# Reading a nanobody interface on a tRNA-binding domain

The target is the tRNA-binding domain of the phenylalanine–tRNA ligase beta subunit from Parasynechococcus marenigrum. The site spans strands, loops and a little helix, mixing hydrophobic and charged side chains.

Target sequence: SARAKGVVVGFVKDREKHPNADKLSVCQVDIGSEESIQIVCGAKNVRAGLHVPVAMVGAELPAVNLTIKSGELRGVSSNGMICSLSELGLATESDGIAELDALTDELPALGAPVA

Starting nanobody: EVQLVESGGGLVQPGRSLTLSCAASGFTVQDYFMGWYRQAPGKQRELVALIDDSYISYIDSVKGRFTISRDNAKNSIYLQMNSLRPEDTALYYCAKNNGDRGLFSPDGADYWGQGTQVTVSS

Co-folded model of the target and the binder:
């Protein structure tokens, strides 16, 4: 099957509770660019200090038949997606977003493709 | 207790339309992400469409053909399916999703209905 495109290593710099949704987080994510990107995330395990797979706007996720677009979730912009393993096609089930720190001892640089 | 009851499925020819309905009870649809998933025989269940307030998302293969909507007064969601194709044949599920497992994950919903069968055949 086709592999995901546009998914890079990111670092969650900041996580705040979403102002309009108890179950959502507003995250500032560093992907190696000059500006962090803001991503709204619903996973219970999202927290500052994690290295995570980030699907940038325009990323293609064939496992879930989705091309990532920017959007607004309950009034807060989201410019990417923090992915679970199942969303990447790397597992059939996931308990939340993928914590790359727990999956490998050799993390690629921020912004490098997740493969 | 949470209940989700889908209806509106059927056997139709390619190019035709169907509207699926989902009546929810035990919770308020406005407070959660709601979605339609589908599962064809021998395939993994996939998200089709997701709705929360003004946020609407569709998988690529249905964009421009399917429309998800919500009626808060009837505590219901709908899926209007136009230009149906044989590959849309599946059991369609209404689902309540809180985002814990990834909003777009195949197993991402908290609760599922029993499903309504859509069969598109010439």
């Amino acid at each position: 099957s086709a592999r995901a495109k546009g998914v890079v290593v990111g670092f969650v710099k900041d996580r705040e509770k979403h102002p309009n949704a108890d179950k959502l987080s507003v995250c500032q994510v560093d992907i190696g660019s000059e500006e962090s990107i803001q991503i709204v995330c619903g996973a219970k395990n999202v927290r500052a200090g994690l290295h995570v797979p980030v699907a940038m706007v325009g990323a293609e996720l064939p496992a879930v038949n989705l091309t990532i677009k920017s959007g607004e979730l309950r009034g807060v912009s989201s410019n990417g997606m923090i992915c679970s393993l199942s969303e990447l096609g790397l597992a059939t089930e996931s308990d939340g977003i993928a914590e790359l720190d727990a999956l490998t001892d050799e993390l690629p640089a921020l912004g490098a493709p997740v493969a | 207790e949470v209940q989700l009851v889908e209806s509106g499925g059927g056997l139709v020819q390619p190019g035709r339309s169907l509207t699926l309905s989902c009546a929810a009870s035990g919770f308020t649809v406005q407070d959660y992400f709601m979605g339609w998933y589908r599962q064809a025989p021998g395939k993994q269940r996939e998200l089709v469409a997701l709705i929360d307030d003004s946020y609407i998302s569709y998988i690529d293969s249905v964009k421009g053909r399917f429309t998800i909507s919500r009626d808060n007064a009837k505590n219901s969601i709908y899926l209007q399916m136009n230009s149906l194709r044989p590959e849309d044949t599946a059991l369609y599920y209404c689902a309540k999703n809180n985002g814990d497992r990834g909003l777009f994950s195949p197993d991402g919903a908290d609760y599922w209905g029993q499903g309504t069968q859509v069969t598109v055949s010439s």

All structures here are computed, and each effect on binding is a model's judgment of the interface rather than a measurement. Numbering runs sequentially along each chain, not by an antibody scheme. Each variant mutates the template, the best binder so far, and residues belong to the binder unless marked as the target's.

## The CDR1 and CDR2 contacts

Does aspartate 31 to glutamine, with isoleucine 59 to asparagine, raise affinity?

Prediction: Yes, affinity improves, and this becomes the template. Asp31 only grazes target Arg74, whereas Gln31 hydrogen-bonds to it through its backbone. Position 59 still rests against target Asn65, whose polar amide may suit asparagine better, and Glu46 replaces Ser61 as a hydrogen-bond partner there. Either mutation could be responsible.

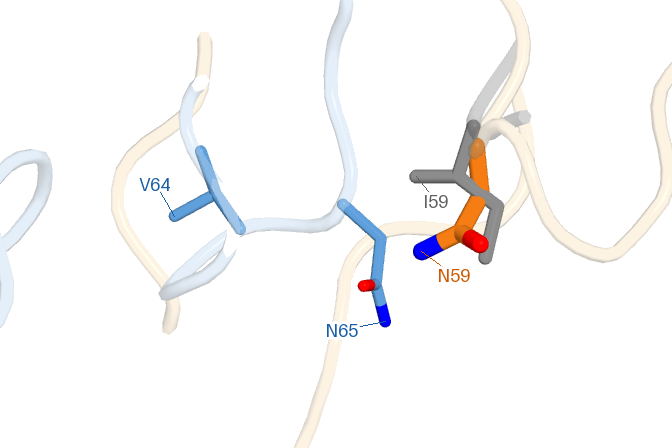
Isoleucine 59 to asparagine beside target Val64 and Asn65, with the old side chain gray, the new one orange and target residues blue. Dashes in these pictures mark polar contacts in a single prediction; the text goes by what most predictions agree on, which may be fewer bonds.

## Charged contacts and the CDR3 loop

Is aspartate 52 to asparagine, with aspartate 100 to arginine, a gain, a loss or neutral?

Prediction: A large loss. In the template, Asp52 forms a salt bridge with target Arg74, and Asp100 with target Lys44. The variant has no reliable pose, plausibly because one negative charge is erased and the other reversed.

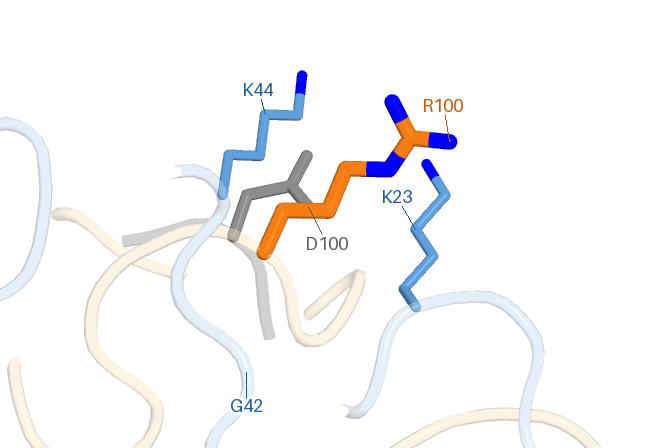
Aspartate 100 to arginine, overlaid on the template's pose, with target Lys23, Gly42 and Lys44.

Do tyrosine 55 to arginine, isoleucine 56 to valine and aspartate 100 to isoleucine together help or hinder?

Prediction: A major hindrance. The template lays Tyr55 against target Leu73, bonds the Ile56 backbone to target Lys69 and pairs Asp100 with target Lys44. The variant's placement is uncertain, but a charge facing leucine and a hydrocarbon facing lysine both look mismatched.

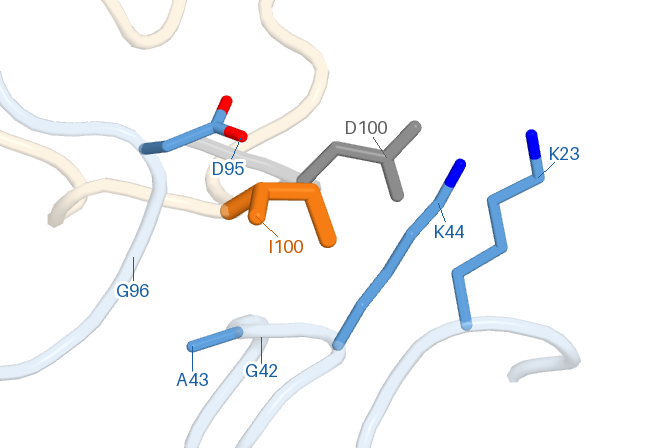
Aspartate 100 to isoleucine, overlaid on the template's pose, with target Lys23, Lys44 and Asp95.

Is glycine 99 to proline, with serine 105 to threonine, deleterious?

Prediction: No, it is advantageous, and both carry forward. Pro99 packs against target Leu24 and Gly42, where glycine offers little contact, and may also stiffen CDR3. Thr105 trades serine's hydrogen bond to target Ser86 for contact with target Glu87. The pair wins even though Asp53 loses its salt bridge to target Arg74.

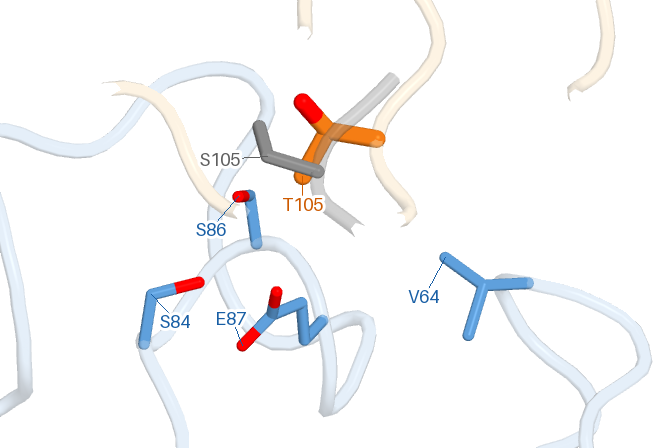
Serine 105 to threonine, with target Val64, Ser84, Ser86 and Glu87.

Any binding benefit from asparagine 59 to alanine plus aspartate 100 to glutamate?

Prediction: None; the pair is a serious liability. Asn59 touches target Asn65 in the template, and Asp100 hydrogen-bonds to the backbone of target Lys44. No dependable pose emerges, perhaps because alanine lacks the amide or glutamate reaches too far.

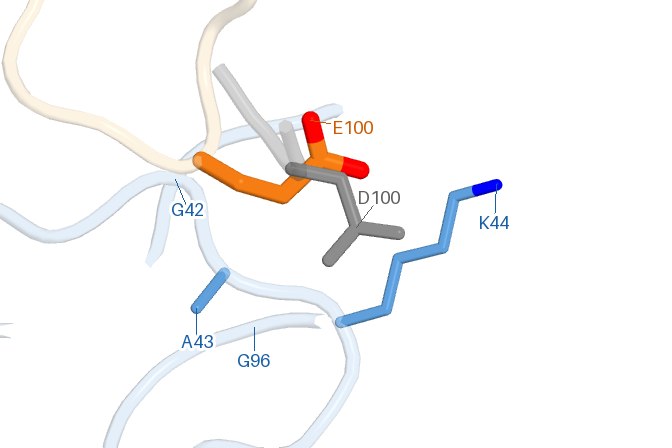
Aspartate 100 to glutamate, with target Gly42, Ala43, Lys44 and Gly96.

Is aspartate 52 to phenylalanine a gain-of-affinity mutation?

Prediction: No, affinity falls sharply. The model cannot place this variant with confidence. Phenylalanine cannot replace the salt bridge from Asp52 to target Arg74, which suggests that this template depends on that charge pair.

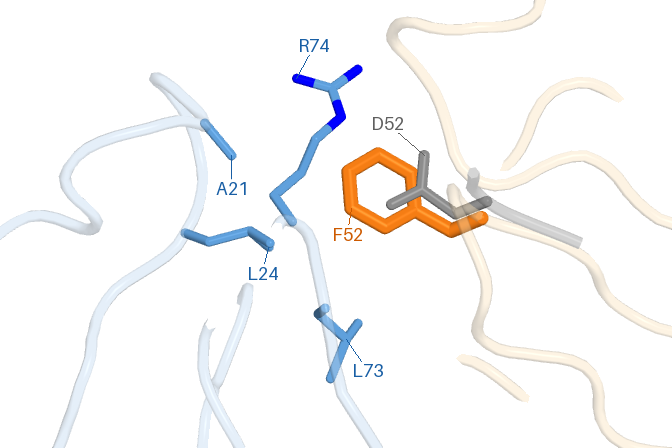
Aspartate 52 to phenylalanine, with target Ala21, Leu24, Leu73 and Arg74.

Gain, loss or neutral for asparagine 59 to alanine, proline 99 to glycine and aspartate 100 to glutamate?

Prediction: A heavy loss. Gly99 swaps proline's packing for a backbone hydrogen bond with target Ala43. Ala59 still touches target Asn65, and Glu100 gains a salt bridge with target Lys23. These reasonable-looking contacts do not explain the drop.

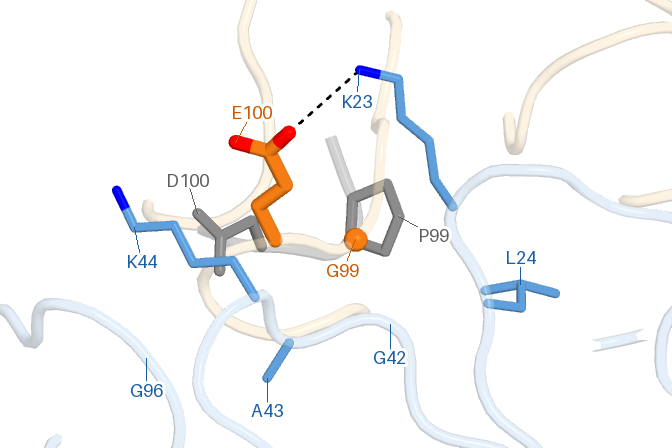
Aspartate 100 to glutamate and proline 99 to glycine, with target Lys23, Leu24, Gly42, Ala43 and Lys44.

## Around target Arg74 and Asn65

What is the verdict on glutamine 31 to aspartate with asparagine 59 to alanine?

Prediction: A severe hindrance, with no trustworthy pose. Gln31 now only brushes target Arg74, and an acid should suit that neighbor. Suspicion falls on removing the amide beside target Asn65, although Ala59 is never tested alone.

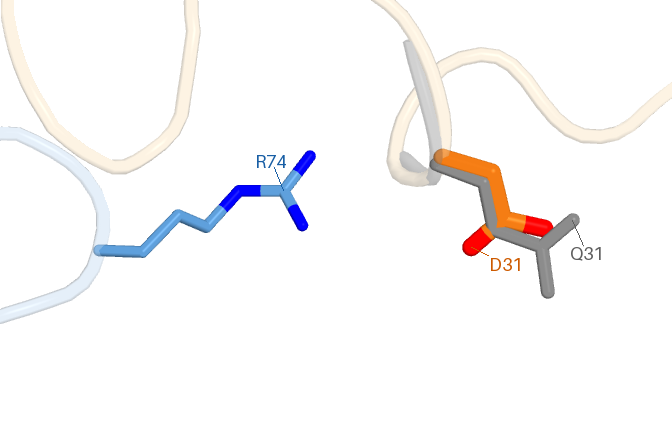
Glutamine 31 to aspartate, overlaid on the template's pose, with target Arg74.

Is it harmful to combine glutamine 31 to aspartate, aspartate 52 to phenylalanine and threonine 105 to serine?

Prediction: No, binding improves, and all three join the template. Asp31 takes over the salt bridge to target Arg74, while Phe52 nestles against target Ala21, Leu24 and Arg74. Ser105 gives up packing with target Glu87 and regains its hydrogen bond to target Ser86. Since Phe52 alone fares badly, a likely reading is that the ring is welcome once another residue supplies the charge.

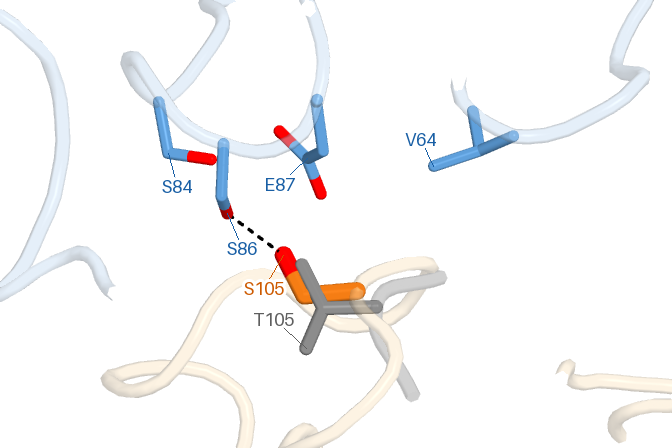
Threonine 105 to serine, with target Val64, Ser84, Ser86 and Glu87.

Any benefit from asparagine 59 to tyrosine?

Prediction: None; it is a major liability. Asn59 makes only light contact with target Val64 and Asn65 in this template, yet the variant finds no convincing pose. The ring may be too bulky here.

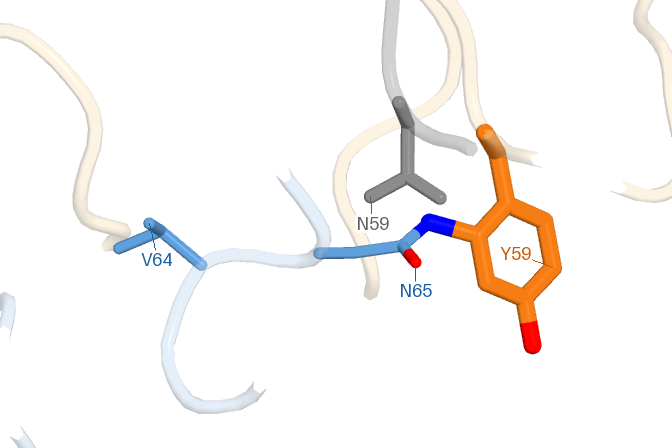
Asparagine 59 to tyrosine, with target Val64 and Asn65.

Does asparagine 59 to isoleucine increase affinity?

Prediction: No, it greatly reduces affinity, and the pose becomes uncertain. Isoleucine does contact target Asn65 in the starting design, so it can fit, but a small polar side chain seems preferable. Asparagine's faint contacts do not account for so large an effect.

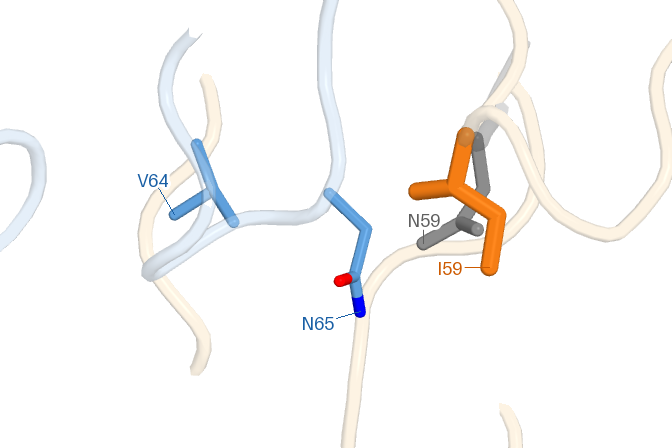
Asparagine 59 to isoleucine, with target Val64 and Asn65.

## The hydrophobic surface and its rim

Should phenylalanine 33 to leucine be labelled gain, loss or neutral?

Prediction: Loss, by a wide margin. Phe33 lies against target Leu24 and Leu73, while the variant cannot be reliably placed. Leucine is also hydrophobic, so the ring's size and flat shape probably matter.

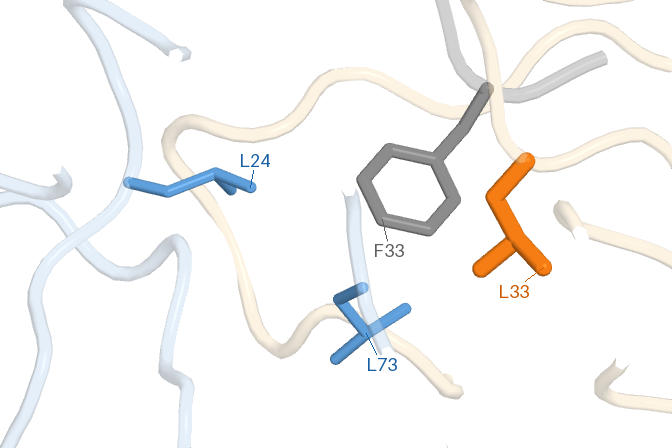
Phenylalanine 33 to leucine, with target Leu24 and Leu73.

Is aspartate 31 to isoleucine, with serine 105 to isoleucine, a help, a hindrance or neither?

Prediction: A strong hindrance. Isoleucine can supply neither Asp31's salt bridge to target Arg74 nor Ser105's hydrogen bond to target Ser86. Either absence might explain why no clear binding mode appears.

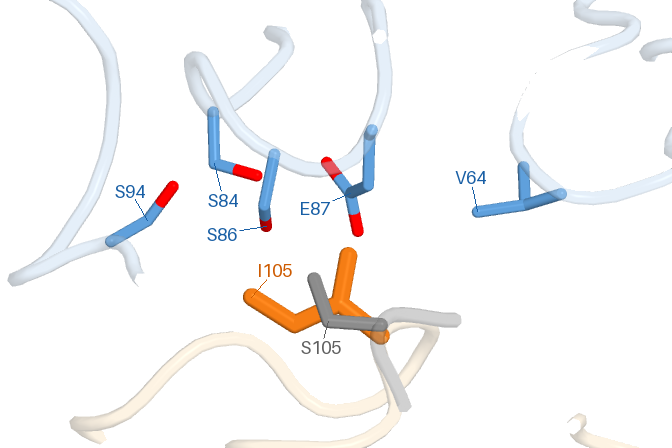
Serine 105 to isoleucine, overlaid on the template's pose, with target Ser84, Ser86 and Glu87.

Is serine 57 to isoleucine deleterious to binding?

Prediction: No, it is favorable and enters the template. Serine scarcely reaches target Leu66 and Lys69, whereas isoleucine packs against target Leu66 and Ile68, probably burying more hydrophobic surface. Nearby, Asp53 and Ser54 gain hydrogen bonds to the target backbone at Arg74 and Glu72, and Asn59 gains one to target Asn65.

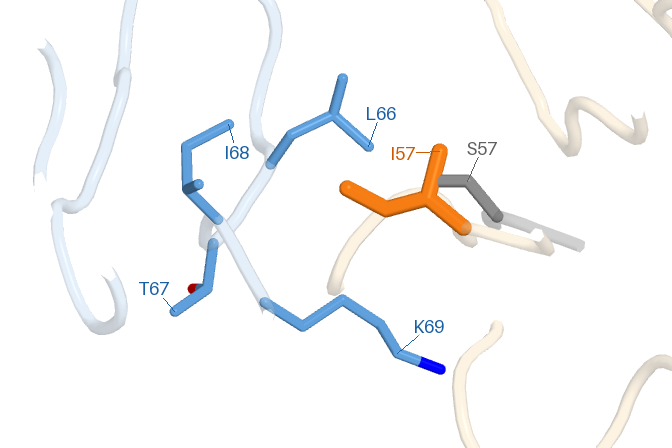
Serine 57 to isoleucine, with target Leu66, Thr67, Ile68 and Lys69.

Does binding benefit from tyrosine 32 to tryptophan, phenylalanine 33 to arginine and leucine 103 to histidine?

Prediction: No, it suffers badly. Trp32 loses tyrosine's hydrogen bond to target Lys23, and His103 loses a bond from its backbone to target Glu87. Arg33 merely skims target Leu24, where phenylalanine covers both it and target Leu73. A charge probably suits that patch poorly, but the blame cannot be separated.

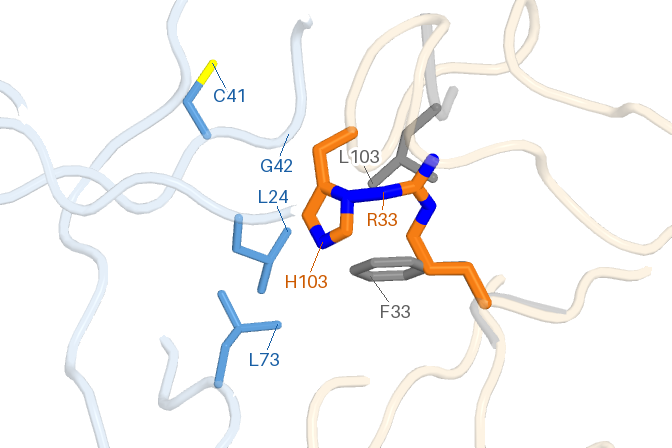
Leucine 103 to histidine and phenylalanine 33 to arginine, with the template overlaid on the new pose, near target Leu24, Cys41, Gly42 and Leu73.

## CDR3 and the end of CDR2

Does aspartate 100 to tryptophan improve affinity?

Prediction: No, affinity drops steeply. Trp100 lies against target Lys23 and Lys44 and bonds to the latter's backbone, but aspartate's backbone bond with target Gly96 disappears. Phe104 also stops packing against target Glu87. Bulk seems a poor substitute for a small acid beside these lysines.

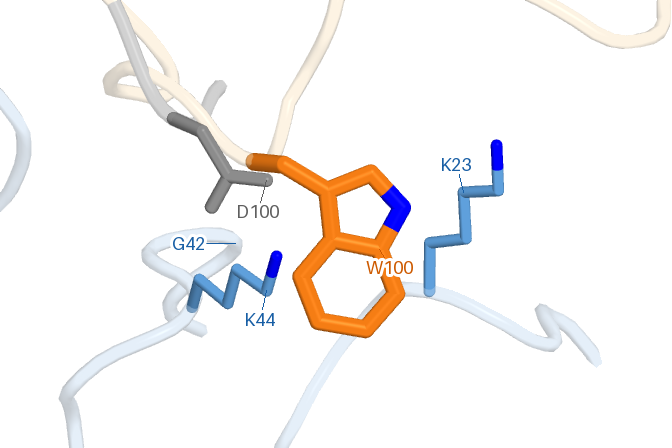
Aspartate 100 to tryptophan, with the template overlaid on the new pose, near target Lys23, Gly42 and Lys44.

Is tyrosine 58 to isoleucine, with leucine 103 to arginine, a gain, a loss or neutral?

Prediction: A loss. Position 58 hardly meets target Leu66 either way. Arg103 keeps the backbone bond to target Glu87 and adds a hydrogen bond to the backbone of target Val40. However, Asp53, Ser54 and Ile56 lose their hydrogen bonds to the target, which may outweigh that addition.

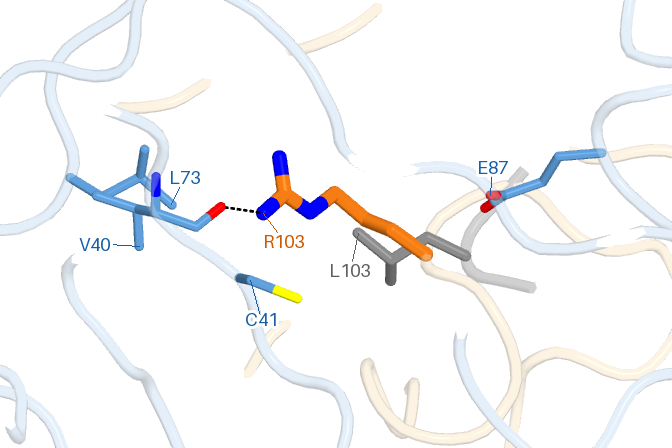
Leucine 103 to arginine, with target Val40, Cys41, Leu73 and Glu87.

Would asparagine 59 to tyrosine, with aspartate 100 to glutamine, help or hinder?

Prediction: It hinders greatly, leaving no credible pose. In the template, Asn59 hydrogen-bonds to target Asn65, and Asp100 to target Lys44 and Gly96. Tyr59 is already damaging alone in an earlier template, so the cost of losing the acid is unclear.

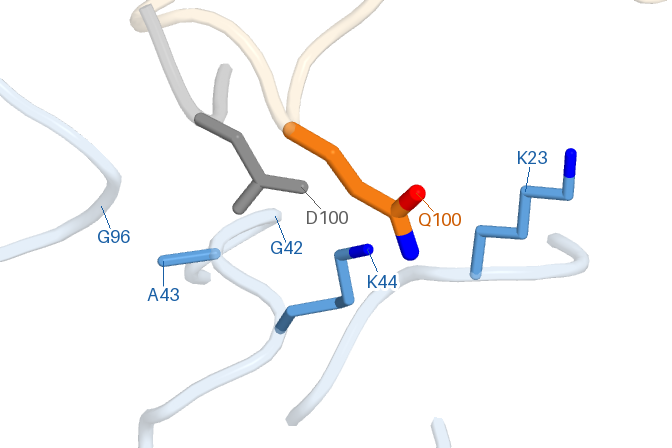
Aspartate 100 to glutamine, with target Lys23, Gly42, Lys44 and Gly96.

## The whole interface

The best design is the template that gains Ile57, and it is predicted to bind far better than the start, with a confidently modelled interface. Its net mutations are aspartate 52 to phenylalanine, serine 57 to isoleucine, isoleucine 59 to asparagine and glycine 99 to proline.

Final sequence: EVQLVESGGGLVQPGRSLTLSCAASGFTVQDYFMGWYRQAPGKQRELVALIFDSYIIYNDSVKGRFTISRDNAKNSIYLQMNSLRPEDTALYYCAKNNPDRGLFSPDGADYWGQGTQVTVSS

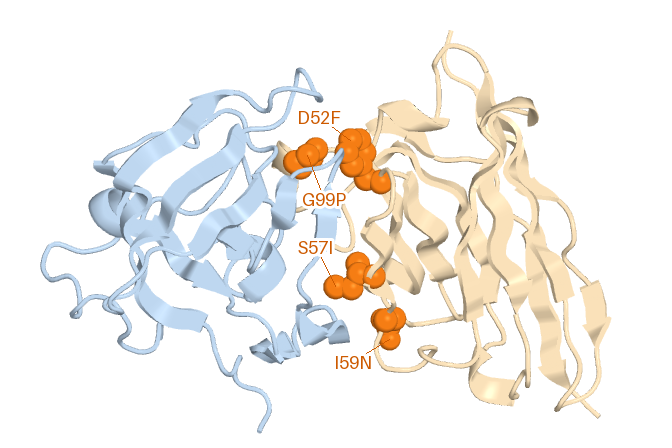
The final complex, with the target pale blue, the binder pale orange and side chains that differ from the start as orange spheres.

The predictions favor a binder that covers the target's hydrophobic surface: aromatic rings at 33 and 52 over target Leu24 and Leu73, and a branched hydrophobe at 57 against target Leu66 and Ile68. Phe104 covers target Val64, Leu66 and Met81, and Pro99 meets target Gly42, though neither is tested alone.

Around that surface, they favor an acid at 31 or 52 facing target Arg74, asparagine at 59 beside target Asn65, aspartate at 100 by target Lys44, and a small hydroxyl side chain at 105 near target Ser86.

They argue against shrinking Phe33 to leucine, putting bulky or hydrophobic residues at 59, and replacing Asp100, since every variant that does so loses, even with glutamate. A ring at 52 is favored only in designs where Asp31 supplies the salt bridge to target Arg74.